Biochemist: The target is a VOC domain-containing protein from Bacteria candidate phyla.

Target sequence: MKSNVAHIYLYVSDLKNSYGFYSKFLTFLDYRETVNKDWGFAFNNGGTSIWFEKARPGYVEKGYHRKRIGLNHLAFRVNSKEEVDKFYTEFLNANEIPTLYETPKPFPEYEEGYYAVYFEDPDRIKLEVAYYP

Starting antibody Fv: VH: DVQLQESGPSLVKPSQTLSLTCSVTGDSISIRLWSWIRKFPGNRLEYMGYVDTLGDTYYNPSLKSRISITRDTSKNQYYLDLNSVTTEDTATYYCANLKNGYWGQGTLVTVSA VL: DIVLTQSPATLSVTPGNSVSLSCRASQSVLNAVHWYQQKSHESPRLLIKYASTRVSGIPSRFRGRGRGTRFRLSINSVETEDFGMYFCQQKFRNNRTFGGGTKLEIK

The two are predicted to dock like this:
């Protein structure tokens, strides 16, 4: 039996802010918007859906922190080093989104040919767009 | 329309801290990356640093021991502090959003005894 | 830091002639170079962003090209209002630097 991740569901602190970020980000990666309601939104690329909802009162103030138990980061695979560079130039840099770890760059200590860019969403959720050879 | 205006002293003595304010109208400072740039006599430009949409900063390594950039989103202002100035810090100082080409008019700060 | 070297330092031209300004980066910056014009007593004016994209309202005689480490700004048929300083600026990753500038002056 084999399976794939069907969807990921994220709480966000501000639905409008996150929609402004994720609609551009995910559309660049050829996701399509499938849900847009007062309570949340979702995008799908034909394989995996990504869902977003505003965190409930009382849970927004603690915020997200990637060093707490839970999600460290979310990674998106692309098909070449050139696609990572295109994502960087046409989305991240064009929208003044700073990157982490001086990326895009290779990480030969992990695997030869691996090439990635790391960045954050409005809640500082760590995101990665990468080529895995 | 987005407008930027630098304000602060035009004369600072050596060893003091140069402090400038950029007041922004027409947009919230929390949604953009904001920079400080200076132009020396002789027309050389130096990028000093930025504050980003999350409030994180980047500083030019040549300045990083002396520079601080902060913001106050409630006043829609961001600030430059440059410590321990010398006469070599005499320049016209600009606040800017480089992506959209928004610049203030610039303010000349002279450092002299 | 990424060093941008602009050449020539000064370029004298008769109006109506064409010129080309050079900017070389010490390492690849992909397409992340902007071109600015600064006239006397004015703030810098963004002409070209991301190597080749002309900003709205900039005349078509201004053209940018390049990628990696070599970038050029061309001005076809220079007009009298074009005289002044021209700067390249790189915006790769978090690093930001300006080139030393090229002065475009009347011959």
């Amino acid at each position: 039996m084999k399976s794939n991740v069907a969807h990921i569901y994220l709480y966000v602190s501000d639905l409008k802010n996150s929609y402004g970020f994720y609609s551009k980000f995910l559309t660049f990666l050829d996701y399509r918007e499938t849900v847009n309601k007062d309570w949340g939104f979702a995008f799908n690329n034909g394989g995996t859906s990504i869902w977003f909802e505003k965190a409930r009162p009382g849970y927004v103030e603690k915020g997200y922190h990637r060093k707490r138990i839970g999600l460290n980061h979310l990674a998106f695979r692309v098909n070449s080093k050139e696609e990572v560079d295109k994502f960087y130039t046409e989305f991240l840099n064009a929208n003044e989104i700073p990157t982490l770890y001086e990326t895009p760059k290779p990480f030969p200590e992990y695997e030869e040919g691996y090439y990635a860019v790391y960045f954050e969403d409005p809640d500082r959720i760590k995101l990665e767009v990468a080529y895995y050879p | 329309d987005v407008q930027l205006q630098e304000s602060g002293p035009s004369l600072v003595k050596p060893s003091q801290t140069l402090s400038l304010t950029c007041s922004v109208t027409g947009d919230s400072i929390s949604i953009r990356l904001w920079s400080w740039i200076r132009k020396f006599p002789g027309n050389r430009l130096e990028y000093m640093g930025y504050v980003d949409t999350l409030g994180d900063t980047y500083y030019n390594p040549s300045l990083k021991s002396r520079i601080s950039i902060t913001r106050d989103t409630s006043k829609n202002q961001y600030y430059l502090d440059l410590n321990s100035v010398t006469t070599e810090d005499t320049a016209t100082y600009y606040c800017a959003n480089l992506k959209n080409g928004y610049w203030g008019q610039g303010t000349l700060v002279t450092v002299s005894a | 830091d990424i060093v941008l070297t602009q050449s020539p330092a000064t370029l004298s031209v008769t109006p109506g002639n064409s010129v080309s300004l050079s900017c070389r980066a010490s390492q690849s910056v992909l397409n992340a170079v902007h071109w600015y014009q600064q006239k006397s007593h004015e703030s810098p004016r963004l002409l070209i962003k991301y190597a080749s994209t002309r900003v709205s309202g900039i005349p078509s005689r201004f053209r940018g090209r390049g990628r990696g480490t070599r970038f050029r700004l061309s001005i076809n048929s220079v007009e009298t209002e074009d005289f002044g300083m021209y700067f390249c600026q790189q915006k790769f990753r978090n690093n930001r630097t300006f080139g030393g500038g090229t002065k475009l002056e009347i011959k």

Structural biologist: All the structures and binding effects here are computed predictions, not measurements.

Biochemist: With each chain numbered sequentially, H: and L: marking the antibody and target residues unprefixed, is there any binding benefit from L:p.Asn95Ser?

Structural biologist: No predicted benefit, and no harm. Neither side chain at this CDR-L3 position keeps hold of the target, so a smaller polar group probably matters little, although nearby L:Arg93 gains contact with Pro104. The starting design remains the reference, our best so far.

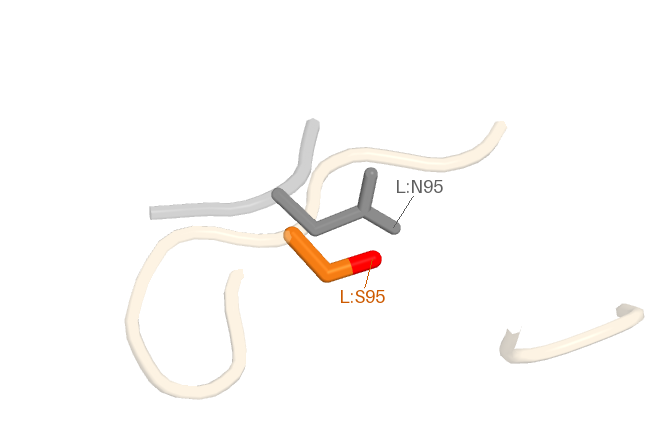
The site of L:p.Asn95Ser, with the old side chain gray and the new one orange; target residues, blue in these close-ups, are too distant to appear. Dashes in these pictures mark polar contacts in a single prediction; the text follows the consensus of the predictions, so the two can differ.

Biochemist: Does H:p.Asn97Ser reduce the binder's affinity for the target?

Structural biologist: No, predicted affinity stays about as it is, and we keep asparagine. The shorter serine in CDR-H3 loses the hydrogen bond to Glu96. However, L:Lys91 gains a salt bridge to that glutamate and H:Leu54 engages Arg124, which may compensate.

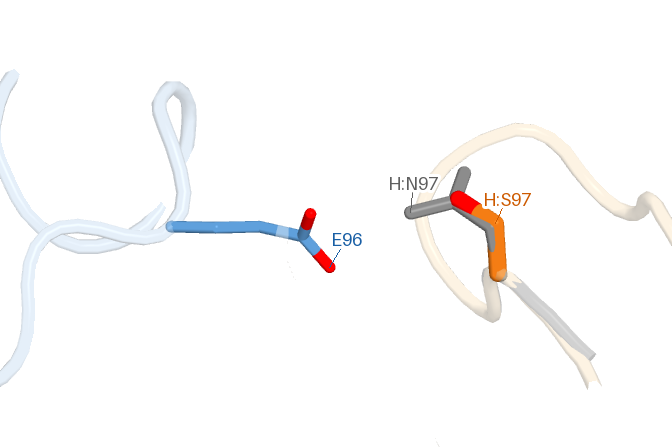
H:p.Asn97Ser beside target Glu96.

Biochemist: Rank H:p.Leu54His against the reference: which binds more strongly?

Structural biologist: The variant appears stronger in the predictions and becomes the reference. Leucine in CDR-H2 simply rests on Pro122, in a target loop. Histidine keeps that contact, lies against Arg124 and hydrogen-bonds to the backbone of Asp121. A flat ring with polar nitrogens plausibly suits a patch that mixes proline with charged residues.

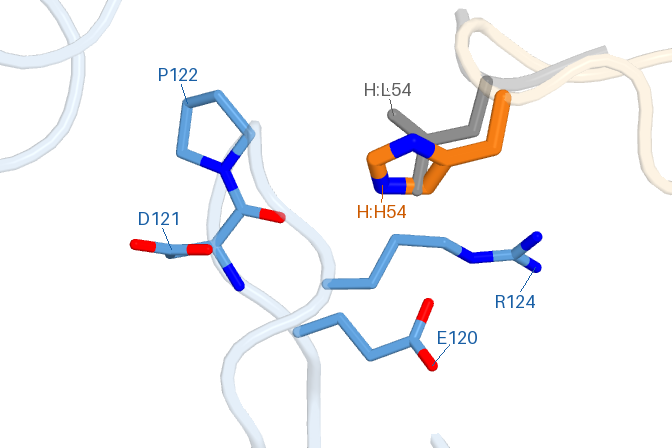
H:p.Leu54His with target Glu120, Asp121, Pro122 and Arg124.

Biochemist: Evaluate how L:p.Tyr50Trp affects this binder.

Structural biologist: It probably underperforms the reference, so tyrosine stays. In CDR-L2, tyrosine packs against the helical residues Asn93 and Ala94 and hydrogen-bonds to the Asn93 backbone. Tryptophan retains only Ala94, and L:Lys91 also stops packing against Asn93. The larger ring, lacking a hydroxyl, seems a poorer fit for this helix.

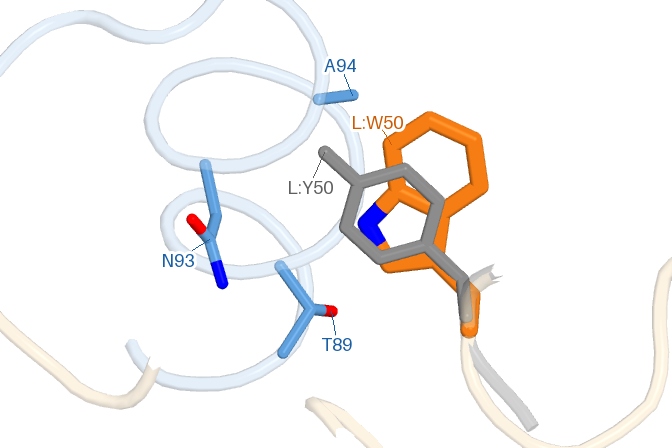
L:p.Tyr50Trp with target Thr89, Asn93 and Ala94.

Biochemist: Tell me what H:p.Tyr50Phe does to affinity.

Structural biologist: It leaves the computed affinity essentially unchanged, and isn't adopted. This CDR-H2 tyrosine only grazes Pro98. Phenylalanine settles against that proline, as does H:Tyr58. Aromatic rings pair well with proline, but the extra contact brings no evident gain, and the hydroxyl looks dispensable.

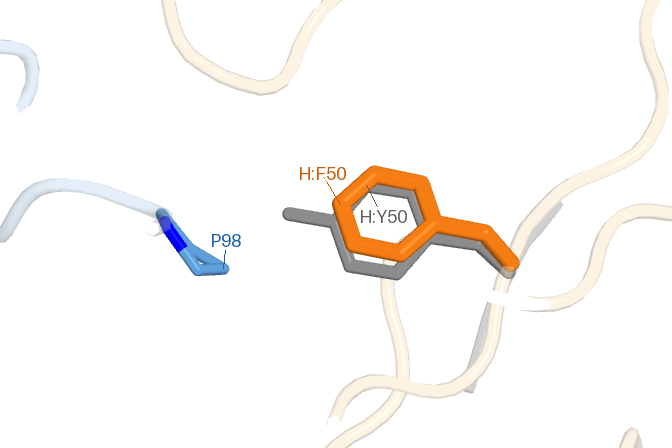
H:p.Tyr50Phe beside target Pro98.

Biochemist: Any binding benefit from L:p.Ala32Ser?

Structural biologist: Neither benefit nor harm is predicted, so the reference stands. Alanine in CDR-L1 just brushes Asn93. Serine hydrogen-bonds to it, while L:Lys91 loses its packing there. The two effects may cancel, and a hydroxyl must also give up water to make such a bond.

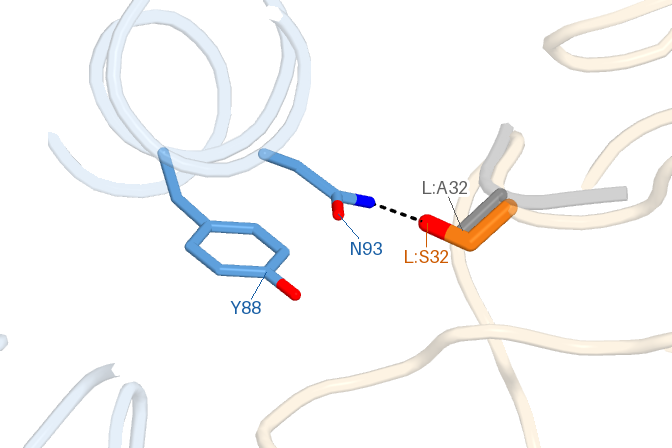
L:p.Ala32Ser with target Tyr88 and Asn93.

Biochemist: Does H:p.Tyr50Phe together with H:p.Leu98Tyr reduce affinity?

Structural biologist: Yes, the pair reduces predicted affinity and is dropped. Phenylalanine again meets Pro98, and the new CDR-H3 tyrosine presses against Glu96, which leucine hardly reaches. But H:His54 loses its bond to Asp121, and H:Asp52 leaves Pro98 as H:Leu33 moves onto it. Since H:p.Tyr50Phe alone is neutral, I suspect the bulkier H:Tyr98, by itself or in combination, shifts the heavy chain.

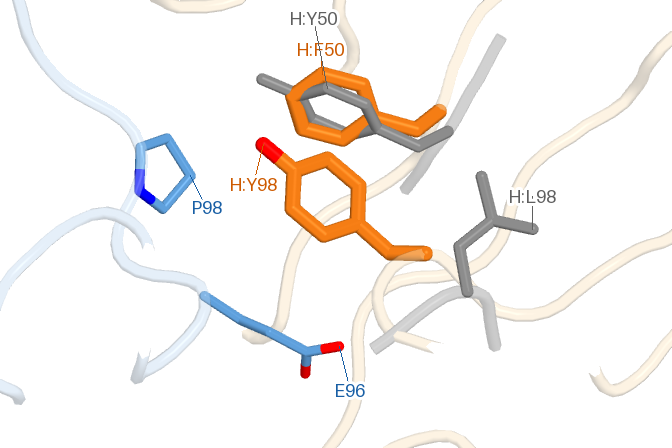
H:p.Tyr50Phe and H:p.Leu98Tyr with target Glu96 and Pro98.

Biochemist: Which binds more strongly, L:p.Leu30Ser or the reference?

Structural biologist: The reference, by a wide predicted margin. This CDR-L1 leucine covers Asp85, Tyr88 and Thr89 on one helix face, whereas serine only skims Asp85 and Thr89. L:Phe92 gains contacts there, but L:Asn31 leaves Thr89, and both L:Tyr50 and H:His54 lose hydrogen bonds to the target backbone. Leucine's nonpolar bulk seems to steady the whole interface, and we keep it.

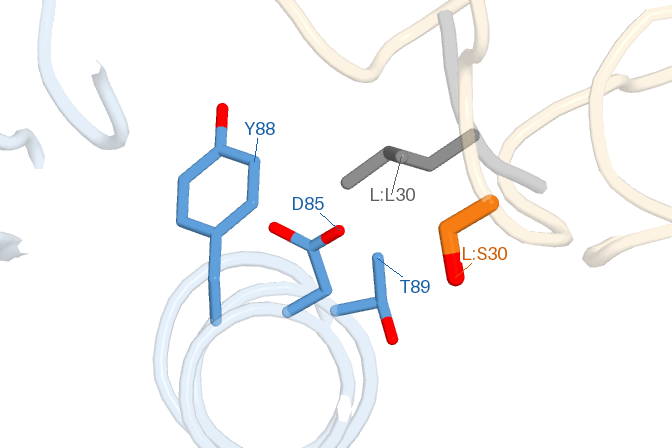
L:p.Leu30Ser with target Asp85, Tyr88 and Thr89.

Biochemist: How does H:p.Leu33Phe with L:p.Asn94Gly affect the binder?

Structural biologist: It is predicted to fall far below the reference, and both are discarded. In the reference, H:Leu33 of CDR-H1 lies against Glu96, and L:Asn94 of CDR-L3 hydrogen-bonds to the Thr99 backbone. The variant cannot be placed reliably on the target, so its contacts are unknown. Phenylalanine might crowd the site, or glycine might loosen its loop; I can't separate them.

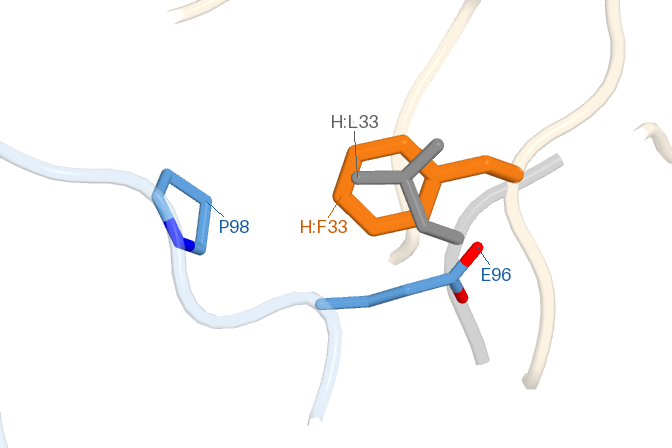
H:p.Leu33Phe, one of the two substitutions, with target Glu96 and Pro98.

Biochemist: What do L:p.Asn31Ser and L:p.Lys91Arg together do to affinity?

Structural biologist: They raise it in the predictions, and both enter the reference. Serine in CDR-L1 has less contact with Thr89 than asparagine does. L:Leu30 also leaves Thr89, while L:Tyr50 moves onto it and gains a hydrogen bond to Asn93.

In CDR-L3, lysine bonds with Asn93 and forms a salt bridge to Glu96. Arginine keeps that bridge, still hydrogen-bonds to Asn93, and adds a bond from its backbone to Tyr88. Its broad guanidinium group may suit these polar neighbours, but neither substitution can be credited alone.

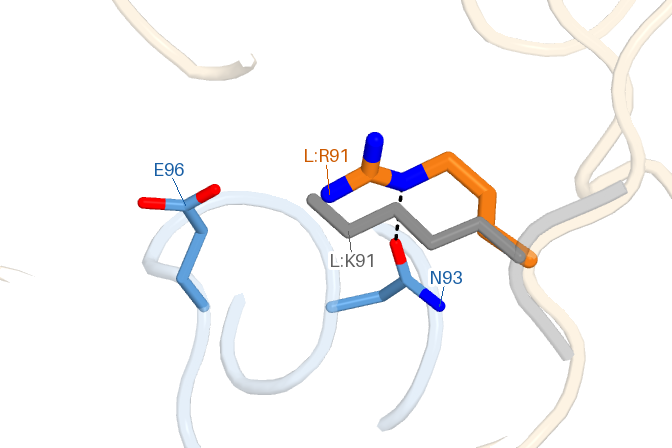
L:p.Lys91Arg, one of the two substitutions, with target Asn93 and Glu96.

Biochemist: Any binding benefit from H:p.Tyr50Ile plus L:p.Arg93His?

Structural biologist: None. The pair is a severe predicted liability and is left behind. In the current reference, H:Tyr50 rests on Pro98. L:Arg93, in CDR-L3, lies along Glu102 and Thr103, hydrogen-bonds to the backbones of Glu102 and Pro104, and bonds to Tyr88 through its own backbone. No trustworthy complex emerges for the variant. Histidine lacks arginine's reach and isoleucine lacks a flat ring, so either or both could be responsible.

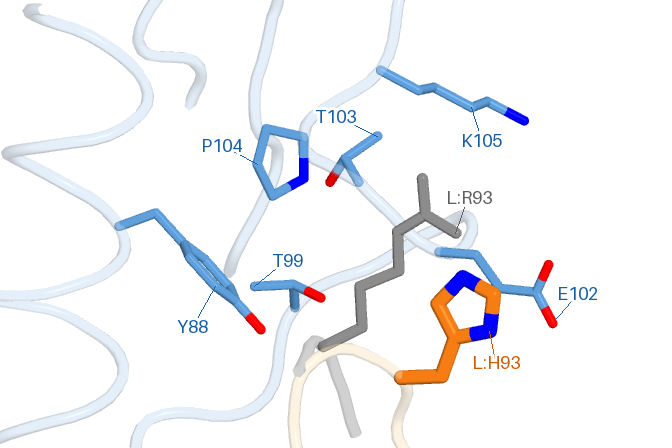
L:p.Arg93His, one of the two substitutions, with target Tyr88, Glu102, Thr103 and Pro104.

Biochemist: Does H:p.Gly101Asp reduce affinity?

Structural biologist: No, it raises the predicted affinity and is carried forward. The contacts don't explain why. Neither residue at this CDR-H3 position steadily touches the target, and L:Arg91 actually loses a hydrogen bond to Asn93 and its salt bridge to Glu96. Replacing flexible glycine might stiffen the loop, but that is conjecture.

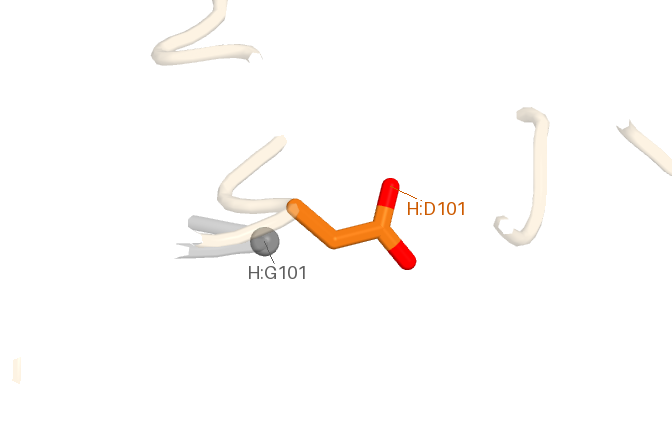
The site of H:p.Gly101Asp, with no target residue near enough to draw.

Biochemist: Rank H:p.Ile31Leu against the reference.

Structural biologist: They look equivalent in the predictions, so isoleucine stays. It has no lasting target contact from its place in CDR-H1, and leucine only just reaches Asn17. Exchanging similar nonpolar side chains at the rim would be expected to matter little.

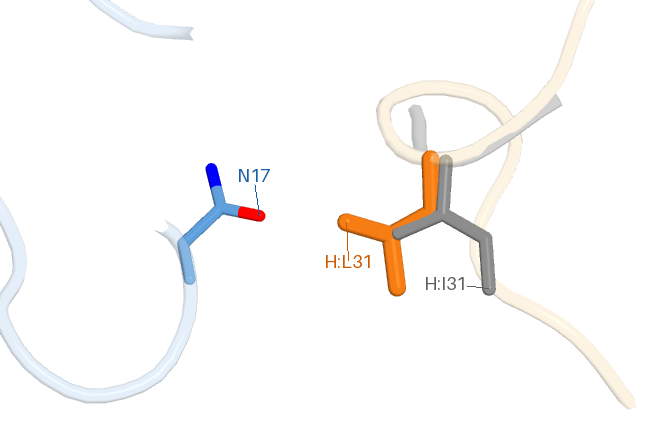
H:p.Ile31Leu near target Asn17.

Biochemist: Evaluate H:p.His54Glu combined with H:p.Asp56Asn.

Structural biologist: It probably underperforms the reference by a long way, and neither is kept. In CDR-H2, histidine engages Asp121, Pro122 and Arg124, while aspartate forms a salt bridge to Arg124 despite the like charge of nearby Glu120. Neither replacement holds a steady contact. H:Tyr50 and H:Asp52 also let go of Pro98, and H:Asn97 of Glu96. Glutamate may be repelled by Glu120 and Asp121, and neutral asparagine cannot make the salt bridge, but their shares of the loss are unknown.

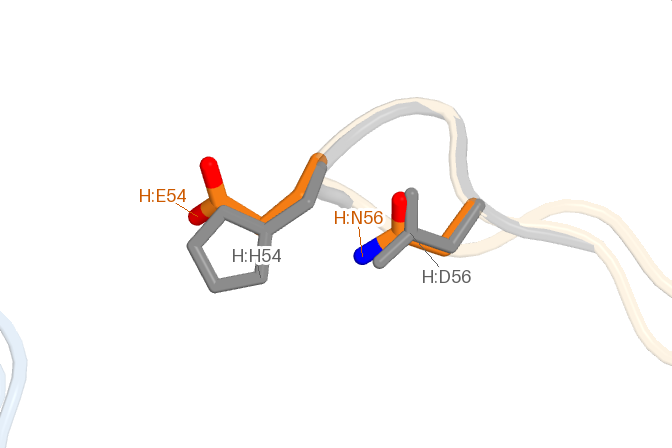
H:p.His54Glu and H:p.Asp56Asn, with the old binder laid onto the new pose and no target residue close enough to draw.

Biochemist: Tell me what L:p.Ala32Val does to affinity.

Structural biologist: It raises the modelled affinity, giving a new reference. Where alanine grazes only Asn93, valine lightly touches Tyr88, Thr89 and Asn93. Such faint contacts are an incomplete explanation. Still, serine's hydrogen bond here brought no gain in an earlier reference, so a little nonpolar filling against the helix may be more useful.

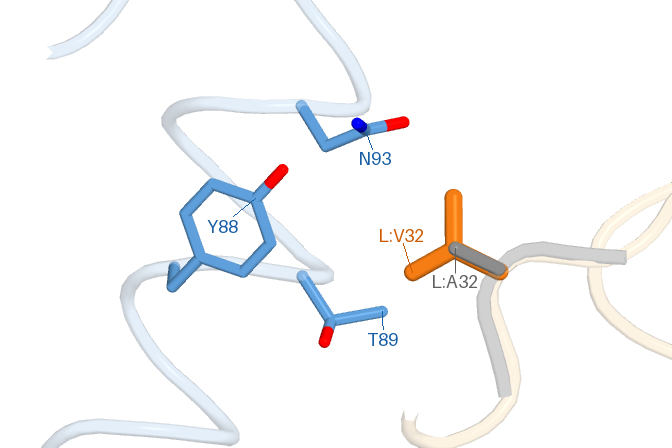
L:p.Ala32Val with target Tyr88, Thr89 and Asn93.

Biochemist: Which design is best overall?

Structural biologist: The one carrying H:p.Leu54His, H:p.Gly101Asp, L:p.Asn31Ser, L:p.Ala32Val and L:p.Lys91Arg. It is predicted to bind far better than the start, with a confidently modelled interface.

Final Fv: VH: DVQLQESGPSLVKPSQTLSLTCSVTGDSISIRLWSWIRKFPGNRLEYMGYVDTHGDTYYNPSLKSRISITRDTSKNQYYLDLNSVTTEDTATYYCANLKNDYWGQGTLVTVSA VL: DIVLTQSPATLSVTPGNSVSLSCRASQSVLSVVHWYQQKSHESPRLLIKYASTRVSGIPSRFRGRGRGTRFRLSINSVETEDFGMYFCQQRFRNNRTFGGGTKLEIK

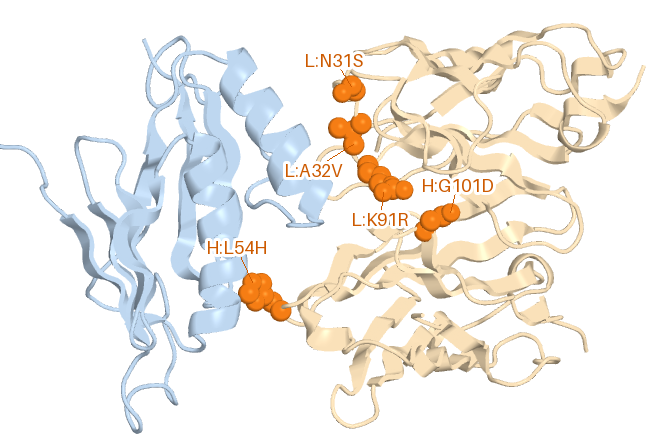
The whole final complex, with the target pale blue, the binder pale orange and side chains that differ from the start as orange spheres.

Biochemist: So what does this target want from a binder?

Structural biologist: Along the helix from Asp85 to Ala94, the predictions favor nonpolar bulk at L:Leu30, a small branched side chain at L:Val32, and a hydrogen-bonding aromatic at L:Tyr50. L:Phe92 covers Tyr88, and L:Arg91 is favored when tested together with L:Ser31.

Along the following loop, the favored design holds Glu96 with H:Leu33, H:Asn97 and H:Lys99, and Pro98 with H:Asp52 and an aromatic at H:50. L:Asn94 and the long L:Arg93 bond to the loop's backbone. From Glu120 to Arg124, the predictions favor the polar ring of H:His54, with acidic H:Asp56 facing Arg124. They also prefer H:Asp101, for unclear reasons.

They argue against shrinking L:Leu30 to serine or enlarging L:Tyr50 to tryptophan. On the weaker evidence of paired substitutions, they also discourage more bulk at H:33 or H:98, shorter side chains at L:93 or L:94, losing the ring at H:50, and moving the negative charge from H:56 to H:54. An added contact is no guarantee of a predicted gain, especially when others are lost to make it.